Researcher: How does a small protein grip a largely helical surface where leucines, alanines and tryptophans lie among charged side chains? It has to cover the nonpolar groups while leaving the polar ones with partners or water. Here the target is the bacterial ribonuclease VapC, and the design is a 63-residue minibinder.

Target sequence: MLLDTHIWLWALLDPARLSRAVRALLASPTETLRLSPISVWEAVMLAERGRIALEPDPRSWLDRALAAAPVAEAPLTFEVAMASRSIALDHKDPADRFIAASALVFGLTLVTADARLLDCPDIEVLANR

Starting binder: MTPFERRFKEYDKLAKALKFKDVTFNVDLYDGRYAVATKDKDGNTLYAFFDDNGNIVVVKKKA

In silico complex, binder last:
Amino acid sequence: MLLDTHIWLWALLDPARLSRAVRALLASPTETLRLSPISVWEAVMLAERGRIALEPDPRSWLDRALAAAPVAEAPLTFEVAMASRSIALDHKDPADRFIAASALVFGLTLVTADARLLDCPDIEVLANR
Amino acid sequence: MTPFERRFKEYDKLAKALKFKDVTFNVDLYDGRYAVATKDKDGNTLYAFFDDNGNIVVVKKKA
Repeated sequence: MLLDTHIWLWALLDPARLSRAVRALLASPTETLRLSPISVWEAVMLAERGRIALEPDPRSWLDRALAAAPVAEAPLTFEVAMASRSIALDHKDPADRFIAASALVFGLTLVTADARLLDCPDIEVLANR
Repeated sequence: MTPFERRFKEYDKLAKALKFKDVTFNVDLYDGRYAVATKDKDGNTLYAFFDDNGNIVVVKKKA
């Protein structure tokens, strides 16, 4: 399973936004949960814009978050970068394109609440509903 | 218990202690302690967290 940025942040910060099914999936001892480095970049950007608080600072917060709730990295490879340019998404958000491309390249189901990612024909998706 | 299962159970207990339908933000406290936070109508921040004995503490920080 690949978590999109908001699913990951909600799981850590605001689990009420997760559906019961997604909470059960994330709590499962048999699921491998993966995260793109792009989601880390997005979390830092959201904190810089005042949308979330990463206390005491983003680096320390990230280290504690990964220690408390480990996720495996879905690395940004050359193949992911190439796929991000061709993935069948209508919108131009580079972060969404990289995350969807990571799901495609690594054969992962993307967990998301974004209707545009849910409609991507190239990937398997699981809706936060 | 898996790590996310623990986080979700902690969140559910702390959010209930704040008695809000609309918990807006959660934070990790500077000392590494997980807390749930919300803002009241006056802009004050309410925090709920577990103390060293496992009891739920709610504090208000005025705006």

Modeller: All structures and outcomes here are computed, so statements about binding describe predicted interface quality, untested by experiment. At the start, the binder uses mainly its first helix. Its Phe4 and Phe8 lie against nonpolar target residues including Ala11 and Leu26, and its Asp12 forms a salt bridge with the target's Arg23.

Researcher: What happens when the binder takes Arg7 to Tyr, Glu10 to Leu and Phe25 to Leu together?

Modeller: This variant is a better predicted binder and becomes the incumbent, the design on which further mutations are made. Tyr7 keeps arginine's hydrogen bond to the backbone of target Leu12 and adds packing there. Leu25, in a loop, gains a backbone-to-backbone hydrogen bond with target Leu13 and rests against Leu13 and Pro15. Position 10 has no lasting contact before or after.

The pose also shifts, bringing binder Val27 and Asp28 to target Arg64. Binder Tyr11 loses its hydrogen bond to target Asp14, and binder Asp22 moves near that like charge. No single mutation can take the credit.

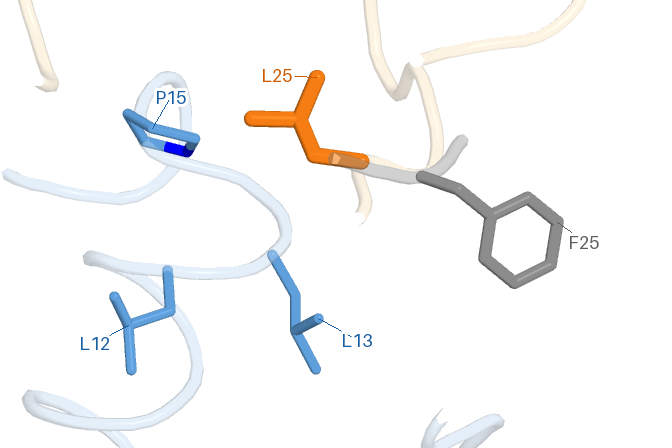
Phe25 to Leu, with the old binder laid onto the new pose, the old side chain gray, the new one orange and target Leu12, Leu13 and Pro15 blue. These views use one predicted model apiece and draw its polar contacts as dashes; the discussion ignores those that don't recur across predictions.

Researcher: What about Phe4 to Ala, in the first helix?

Modeller: Predicted binding is far weaker. The ring contacts target Ala11, Leu26, Leu33, Ala69 and Val71, while the alanine variant cannot be placed reliably. A methyl group is probably too small to fill this hydrophobic pocket.

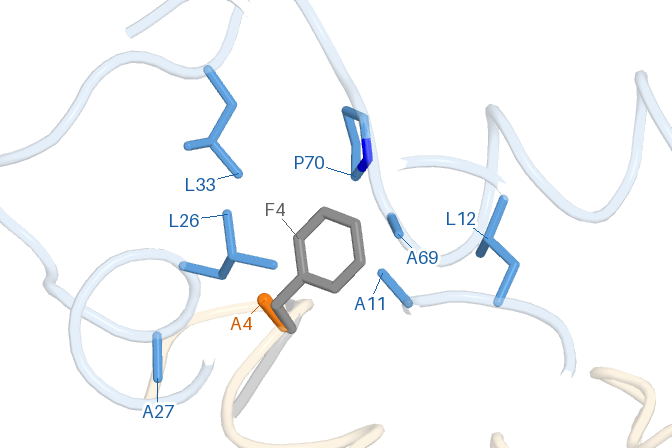
Phe4 to Ala among target residues including Ala11, Leu26, Leu33 and Ala69.

Researcher: And Phe4 to Trp?

Modeller: It is superior by the score and is carried forward. Trp4 keeps most of phenylalanine's partners, gives up target Val71 and reaches Trp8 and Leu12. It also hydrogen-bonds to the backbone of target Pro70, while binder Tyr7 gains contact with target Ala69. The indole plausibly suits the pocket by offering both more surface and an NH donor.

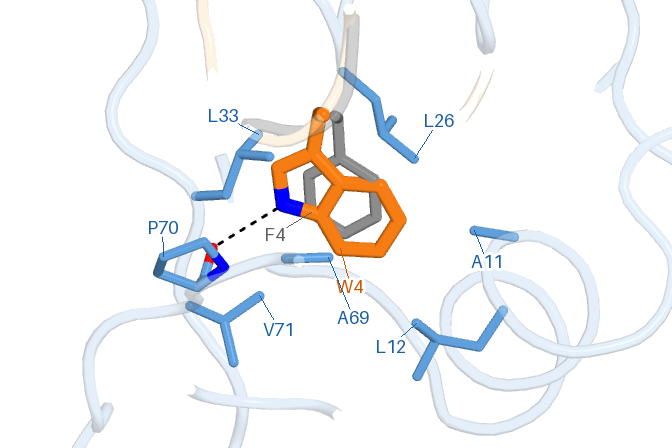
Phe4 to Trp with target residues including Leu12, Leu26, Leu33 and Pro70.

Researcher: How does Tyr34 to Ile fare, in the second strand?

Modeller: It is a much poorer predicted binder, so the incumbent stands. Tyrosine lies against target Arg64 and Ala67, whereas isoleucine meets Ala68. That exchange alone does not explain so large a drop.

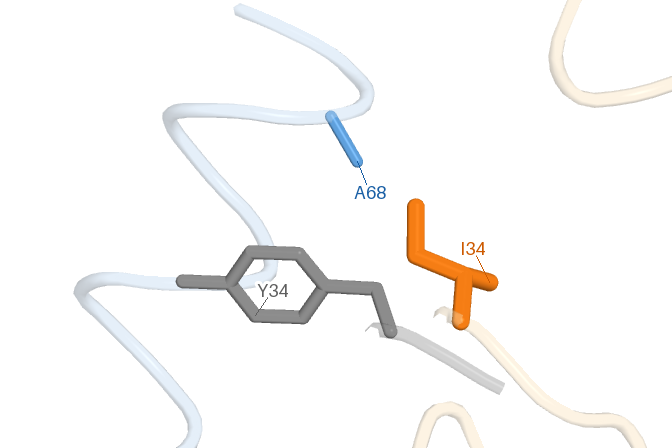
Tyr34 to Ile near target Ala68, with the old binder laid onto the new pose.

Researcher: What does reversing a charge do, with Glu5 to Arg?

Modeller: Predicted binding is essentially unchanged, and Glu5 stays. Either side chain reaches from the first helix to target Ala27 without forming a salt bridge, which suggests that charge matters little here.

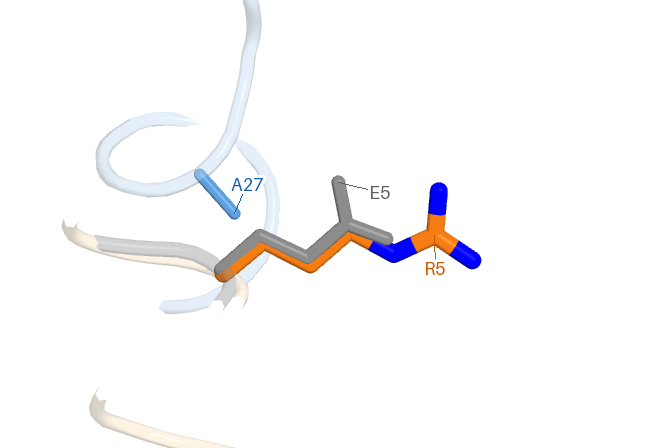
Glu5 to Arg beside target Ala27.

Researcher: And Thr24 to Val, in the loop?

Modeller: The two are level by the score, so threonine remains. Both only graze target Leu13, and swapping a hydroxyl for a methyl apparently has little to disturb.

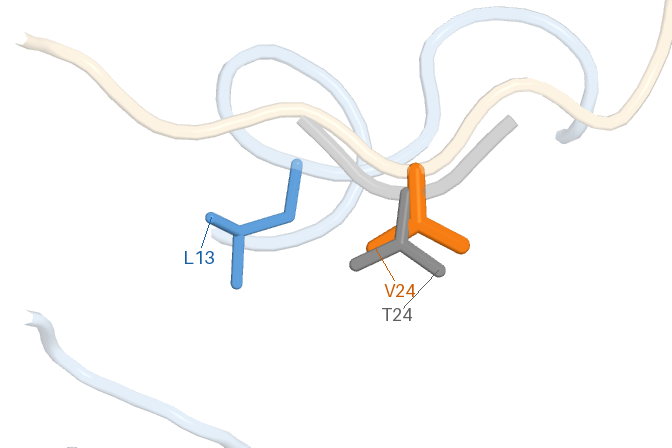
Thr24 to Val beside target Leu13.

Researcher: What comes of Phe20 to Lys, also in a loop?

Modeller: This variant is expected to be a stronger binder and takes over as incumbent. Neither residue holds a contact with the target, so the interface does not explain the gain. Lysine may be more comfortable facing water, but that is conjecture.

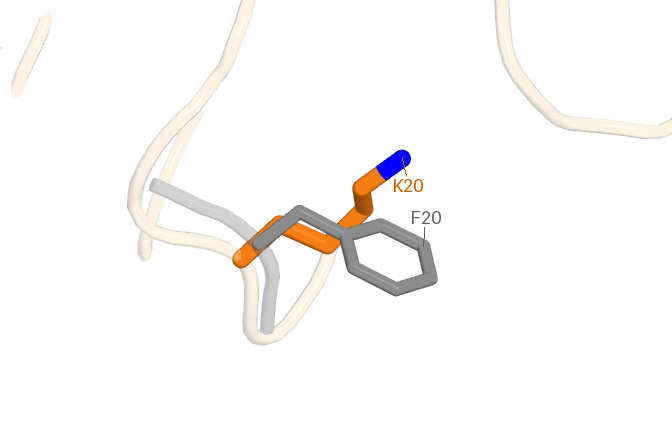
Phe20 to Lys, with no target residue near enough to draw.

Researcher: Suppose Phe8 to Glu, Tyr11 to Trp and Val27 to Trp come together.

Modeller: The combination is far inferior by the score and is dropped. In the incumbent, Phe8 covers target Ala11, Pro15, Leu18, Arg23 and Leu26, Tyr11 meets target Pro15, and Val27 meets target Arg64 and Ala65. The variant has no dependable bound arrangement. A carboxylate on a nonpolar patch could be costly, as could crowding by either tryptophan, but the effects cannot be separated.

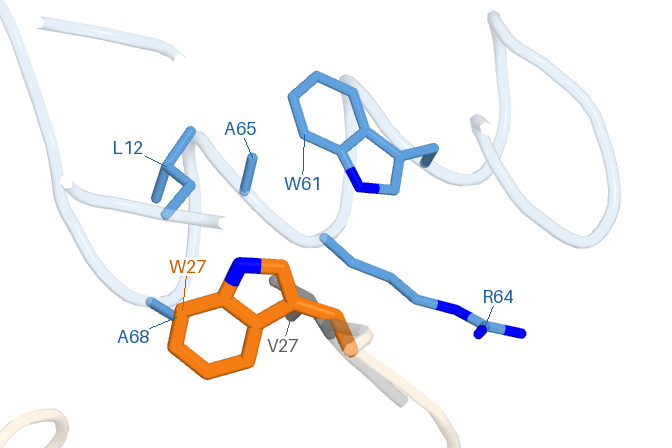
Val27 to Trp with target Leu12, Trp61, Arg64, Ala65 and Ala68.

Researcher: What about Tyr11 to Phe alone?

Modeller: It is a comparable predicted binder, and Tyr11 is retained. Phenylalanine still sits against target Pro15 and also touches Ala16, so the hydroxyl seems dispensable at this helix position.

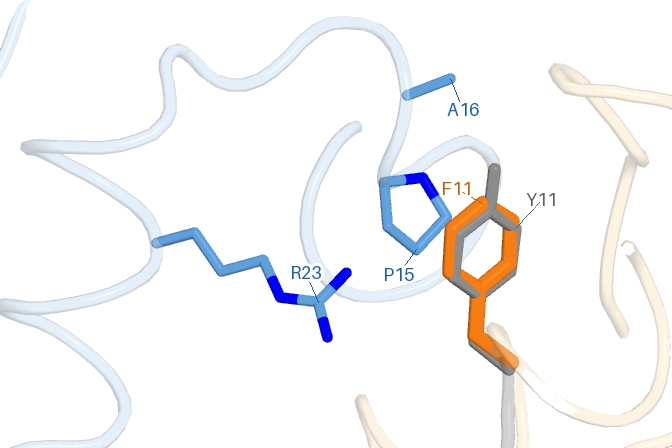
Tyr11 to Phe with target Pro15, Ala16 and Arg23.

Researcher: And Thr2 to Leu, just ahead of the helix?

Modeller: Predicted binding is weaker, so Thr2 stays. Leucine preserves contact with target Pro29 but loses the hydrogen bond to the backbone of target Ala27, and binder Trp4 parts from target Trp8. The small polar residue may help seat this end of the helix.

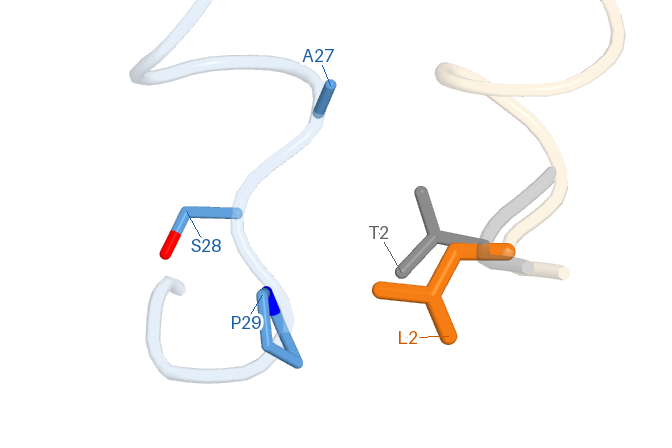
Thr2 to Leu with target Ala27, Ser28 and Pro29.

Researcher: How does Leu29 to Asp do, in the first strand?

Modeller: It is inferior by the score and is not kept. Leucine only brushes target Arg64, while aspartate forms a salt bridge with it, and binder Tyr34 loses its contact with that arginine. An added ion pair may not repay the cost of shedding water, especially next to the binder's negative Asp28.

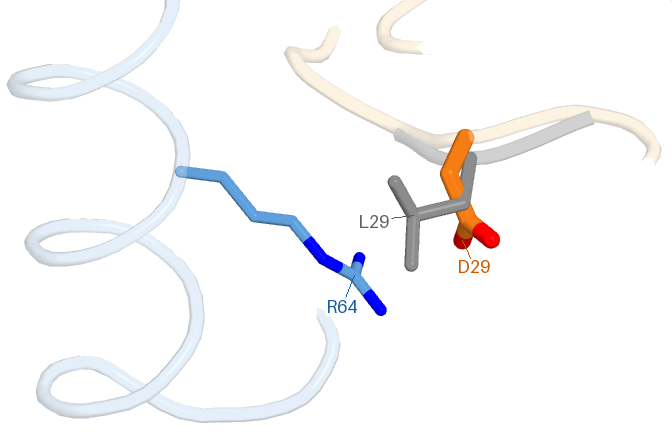
Leu29 to Asp beside target Arg64.

Researcher: What follows from Tyr7 to Ile?

Modeller: A weaker binder is expected, and the incumbent holds. Tyrosine's hydrogen bond to the target's Leu12 backbone and its packing against Leu12 and Ala69 give way to glancing contacts with Ala11, Ala68 and Ala69. Binder Trp4 also loses its bond to target Pro70. Despite some new contacts elsewhere, the shorter, branched side chain seems unable to replace tyrosine's reach and donor group.

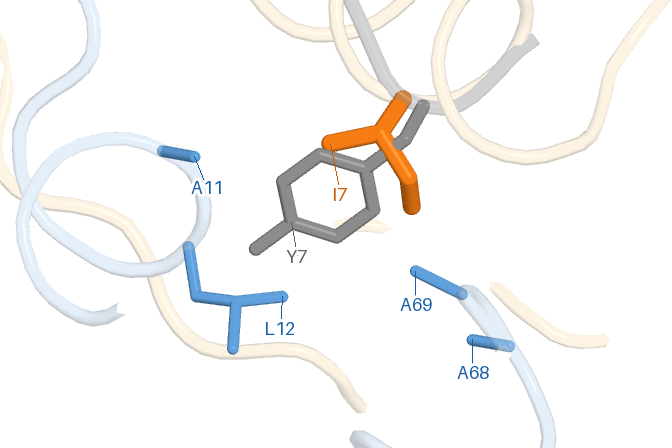
Tyr7 to Ile with target Ala11, Leu12, Ala68 and Ala69.

Researcher: And Tyr34 to Pro?

Modeller: Predicted binding is stronger, making this the incumbent. Proline gives up tyrosine's contacts with target Arg64 and Ala67 and forms no lasting ones itself. Elsewhere, binder Val27 gains target Leu12 and Trp61, and binder Thr24 hydrogen-bonds to target Asp14. Proline restricts the backbone and may let the neighbouring strand and loop settle closer. Simply removing tyrosine cannot be the reason, given the isoleucine result.

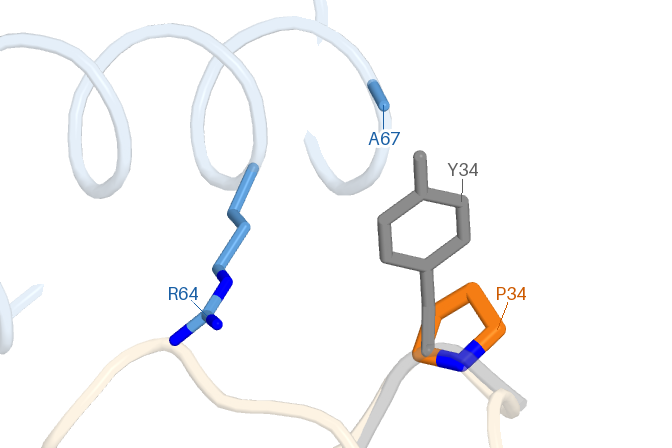
Tyr34 to Pro with target Arg64 and Ala67.

Researcher: What does the reversal Trp4 to Phe do in this background?

Modeller: It gives a poorer predicted binder, so Trp4 remains. Phenylalanine keeps target Ala11, Leu26, Leu33 and Ala69 but loses Trp8, Leu12 and the hydrogen bond to Pro70. Binder Tyr7, Thr24 and Leu29 lose contacts too. This supports the earlier inference that the indole fits the pocket more fully.

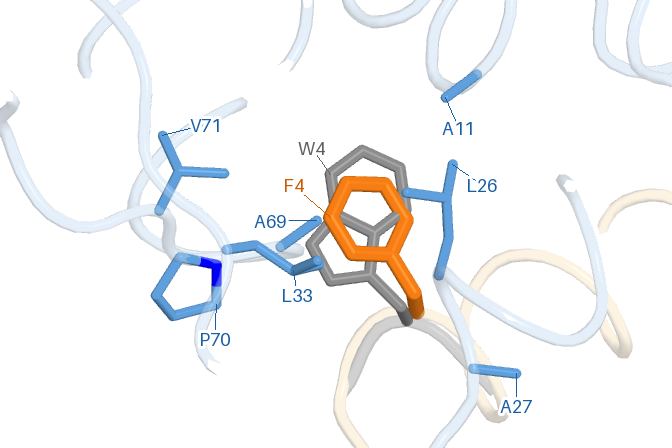
Trp4 to Phe with target residues including Ala11, Leu26, Leu33, Ala69 and Pro70.

Researcher: What about Tyr7 to Gly?

Modeller: Predicted binding is much weaker, and the mutation is discarded. Glycine keeps none of tyrosine's interactions with target Leu12 and Ala69. Binder Trp4, Thr24 and Val27 also lose target Trp8, Asp14 and Trp61, respectively. Removing the side chain probably leaves a gap, and glycine's flexibility may loosen the helix.

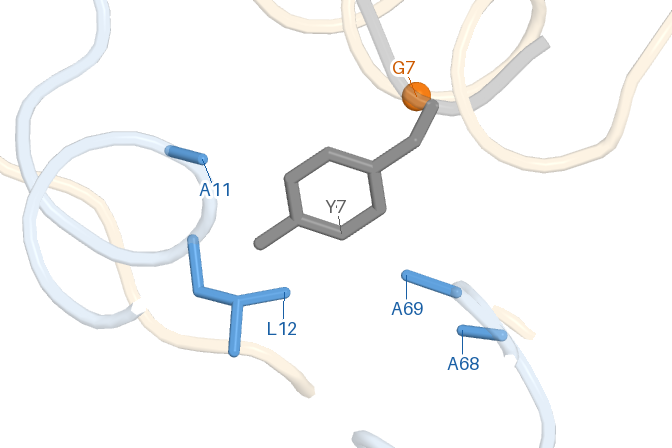
Tyr7 to Gly with target Ala11, Leu12, Ala68 and Ala69.

Researcher: And Thr24 to Lys?

Modeller: It is about equal by the score, leaving the incumbent in place. The hydrogen bond to target Asp14 becomes a salt bridge with some packing. One polar interaction appears to substitute for the other.

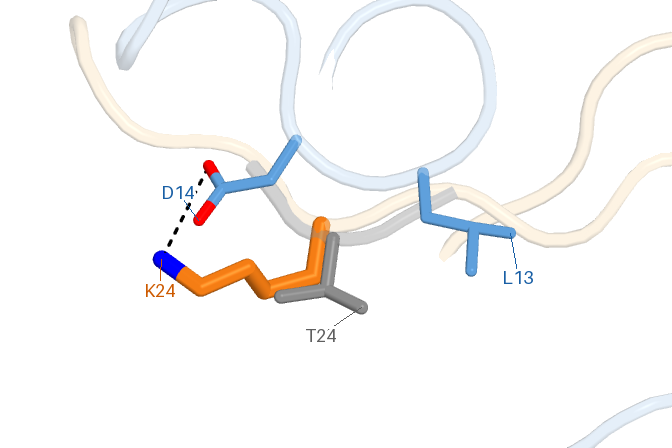
Thr24 to Lys with target Leu13 and Asp14.

Researcher: How does Tyr11 to Met compare?

Modeller: It is expected to be a far weaker binder and is not adopted. Methionine still touches target Pro15, but binder Tyr7 loses target Ala69 and binder Thr24 loses its bond to target Asp14. The local contact does not explain the size of the drop. Since phenylalanine is tolerated, a rigid ring may support the pose in a way that a flexible chain cannot.

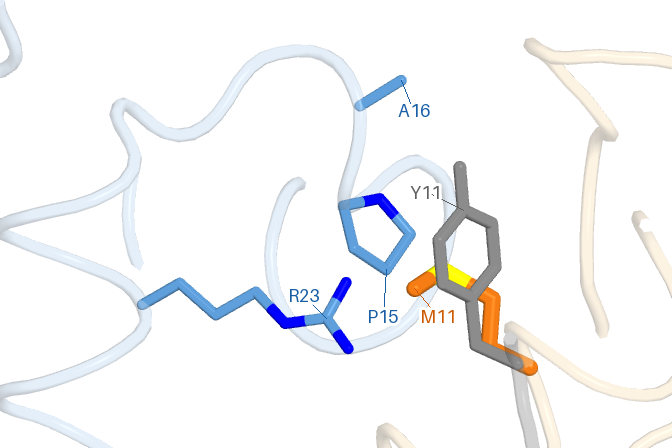
Tyr11 to Met with target Pro15, Ala16 and Arg23.

Researcher: Which design is best overall?

Modeller: The one carrying Arg7 to Tyr, Glu10 to Leu, Phe25 to Leu, Phe4 to Trp, Phe20 to Lys and Tyr34 to Pro. It is a far better predicted binder than the start, with a confidently modelled interface.

Final binder: MTPWERYFKLYDKLAKALKKKDVTLNVDLYDGRPAVATKDKDGNTLYAFFDDNGNIVVVKKKA

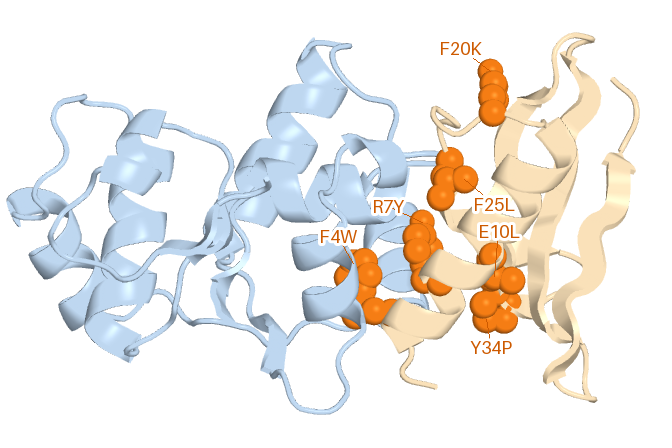
The whole final complex, with the target pale blue, the binder pale orange and side chains that differ from the start as orange spheres.

Researcher: So what does this target want from a binder?

Modeller: The predictions favor an aromatic face on the binder's first helix. That means tryptophan at 4 to fill the pocket and bond to target Pro70, tyrosine at 7 to reach target Leu12, and tyrosine or phenylalanine at 11 over target Pro15. Binder Phe8 completes this face, though it is never mutated alone. At the edges, binder Thr2 bonds to the target backbone and binder Asp12 pairs with target Arg23.

Alongside the helix, the favored design sets Leu25 against target Leu13, Val27 against target Leu12 and Trp61, and Asp28 by target Arg64, although their separate contributions are unknown. Lysine at 20 and proline at 34 are preferred without direct contact, while positions 5 and 24 tolerate the mutations tried.

The predictions argue against shrinking the rings at 4 and 7, and against methionine at 11, leucine at 2 or isoleucine at 34. Nor do they reward salt bridges for their own sake: the one from position 24 brings no gain, and the one from 29 comes with weaker predicted binding.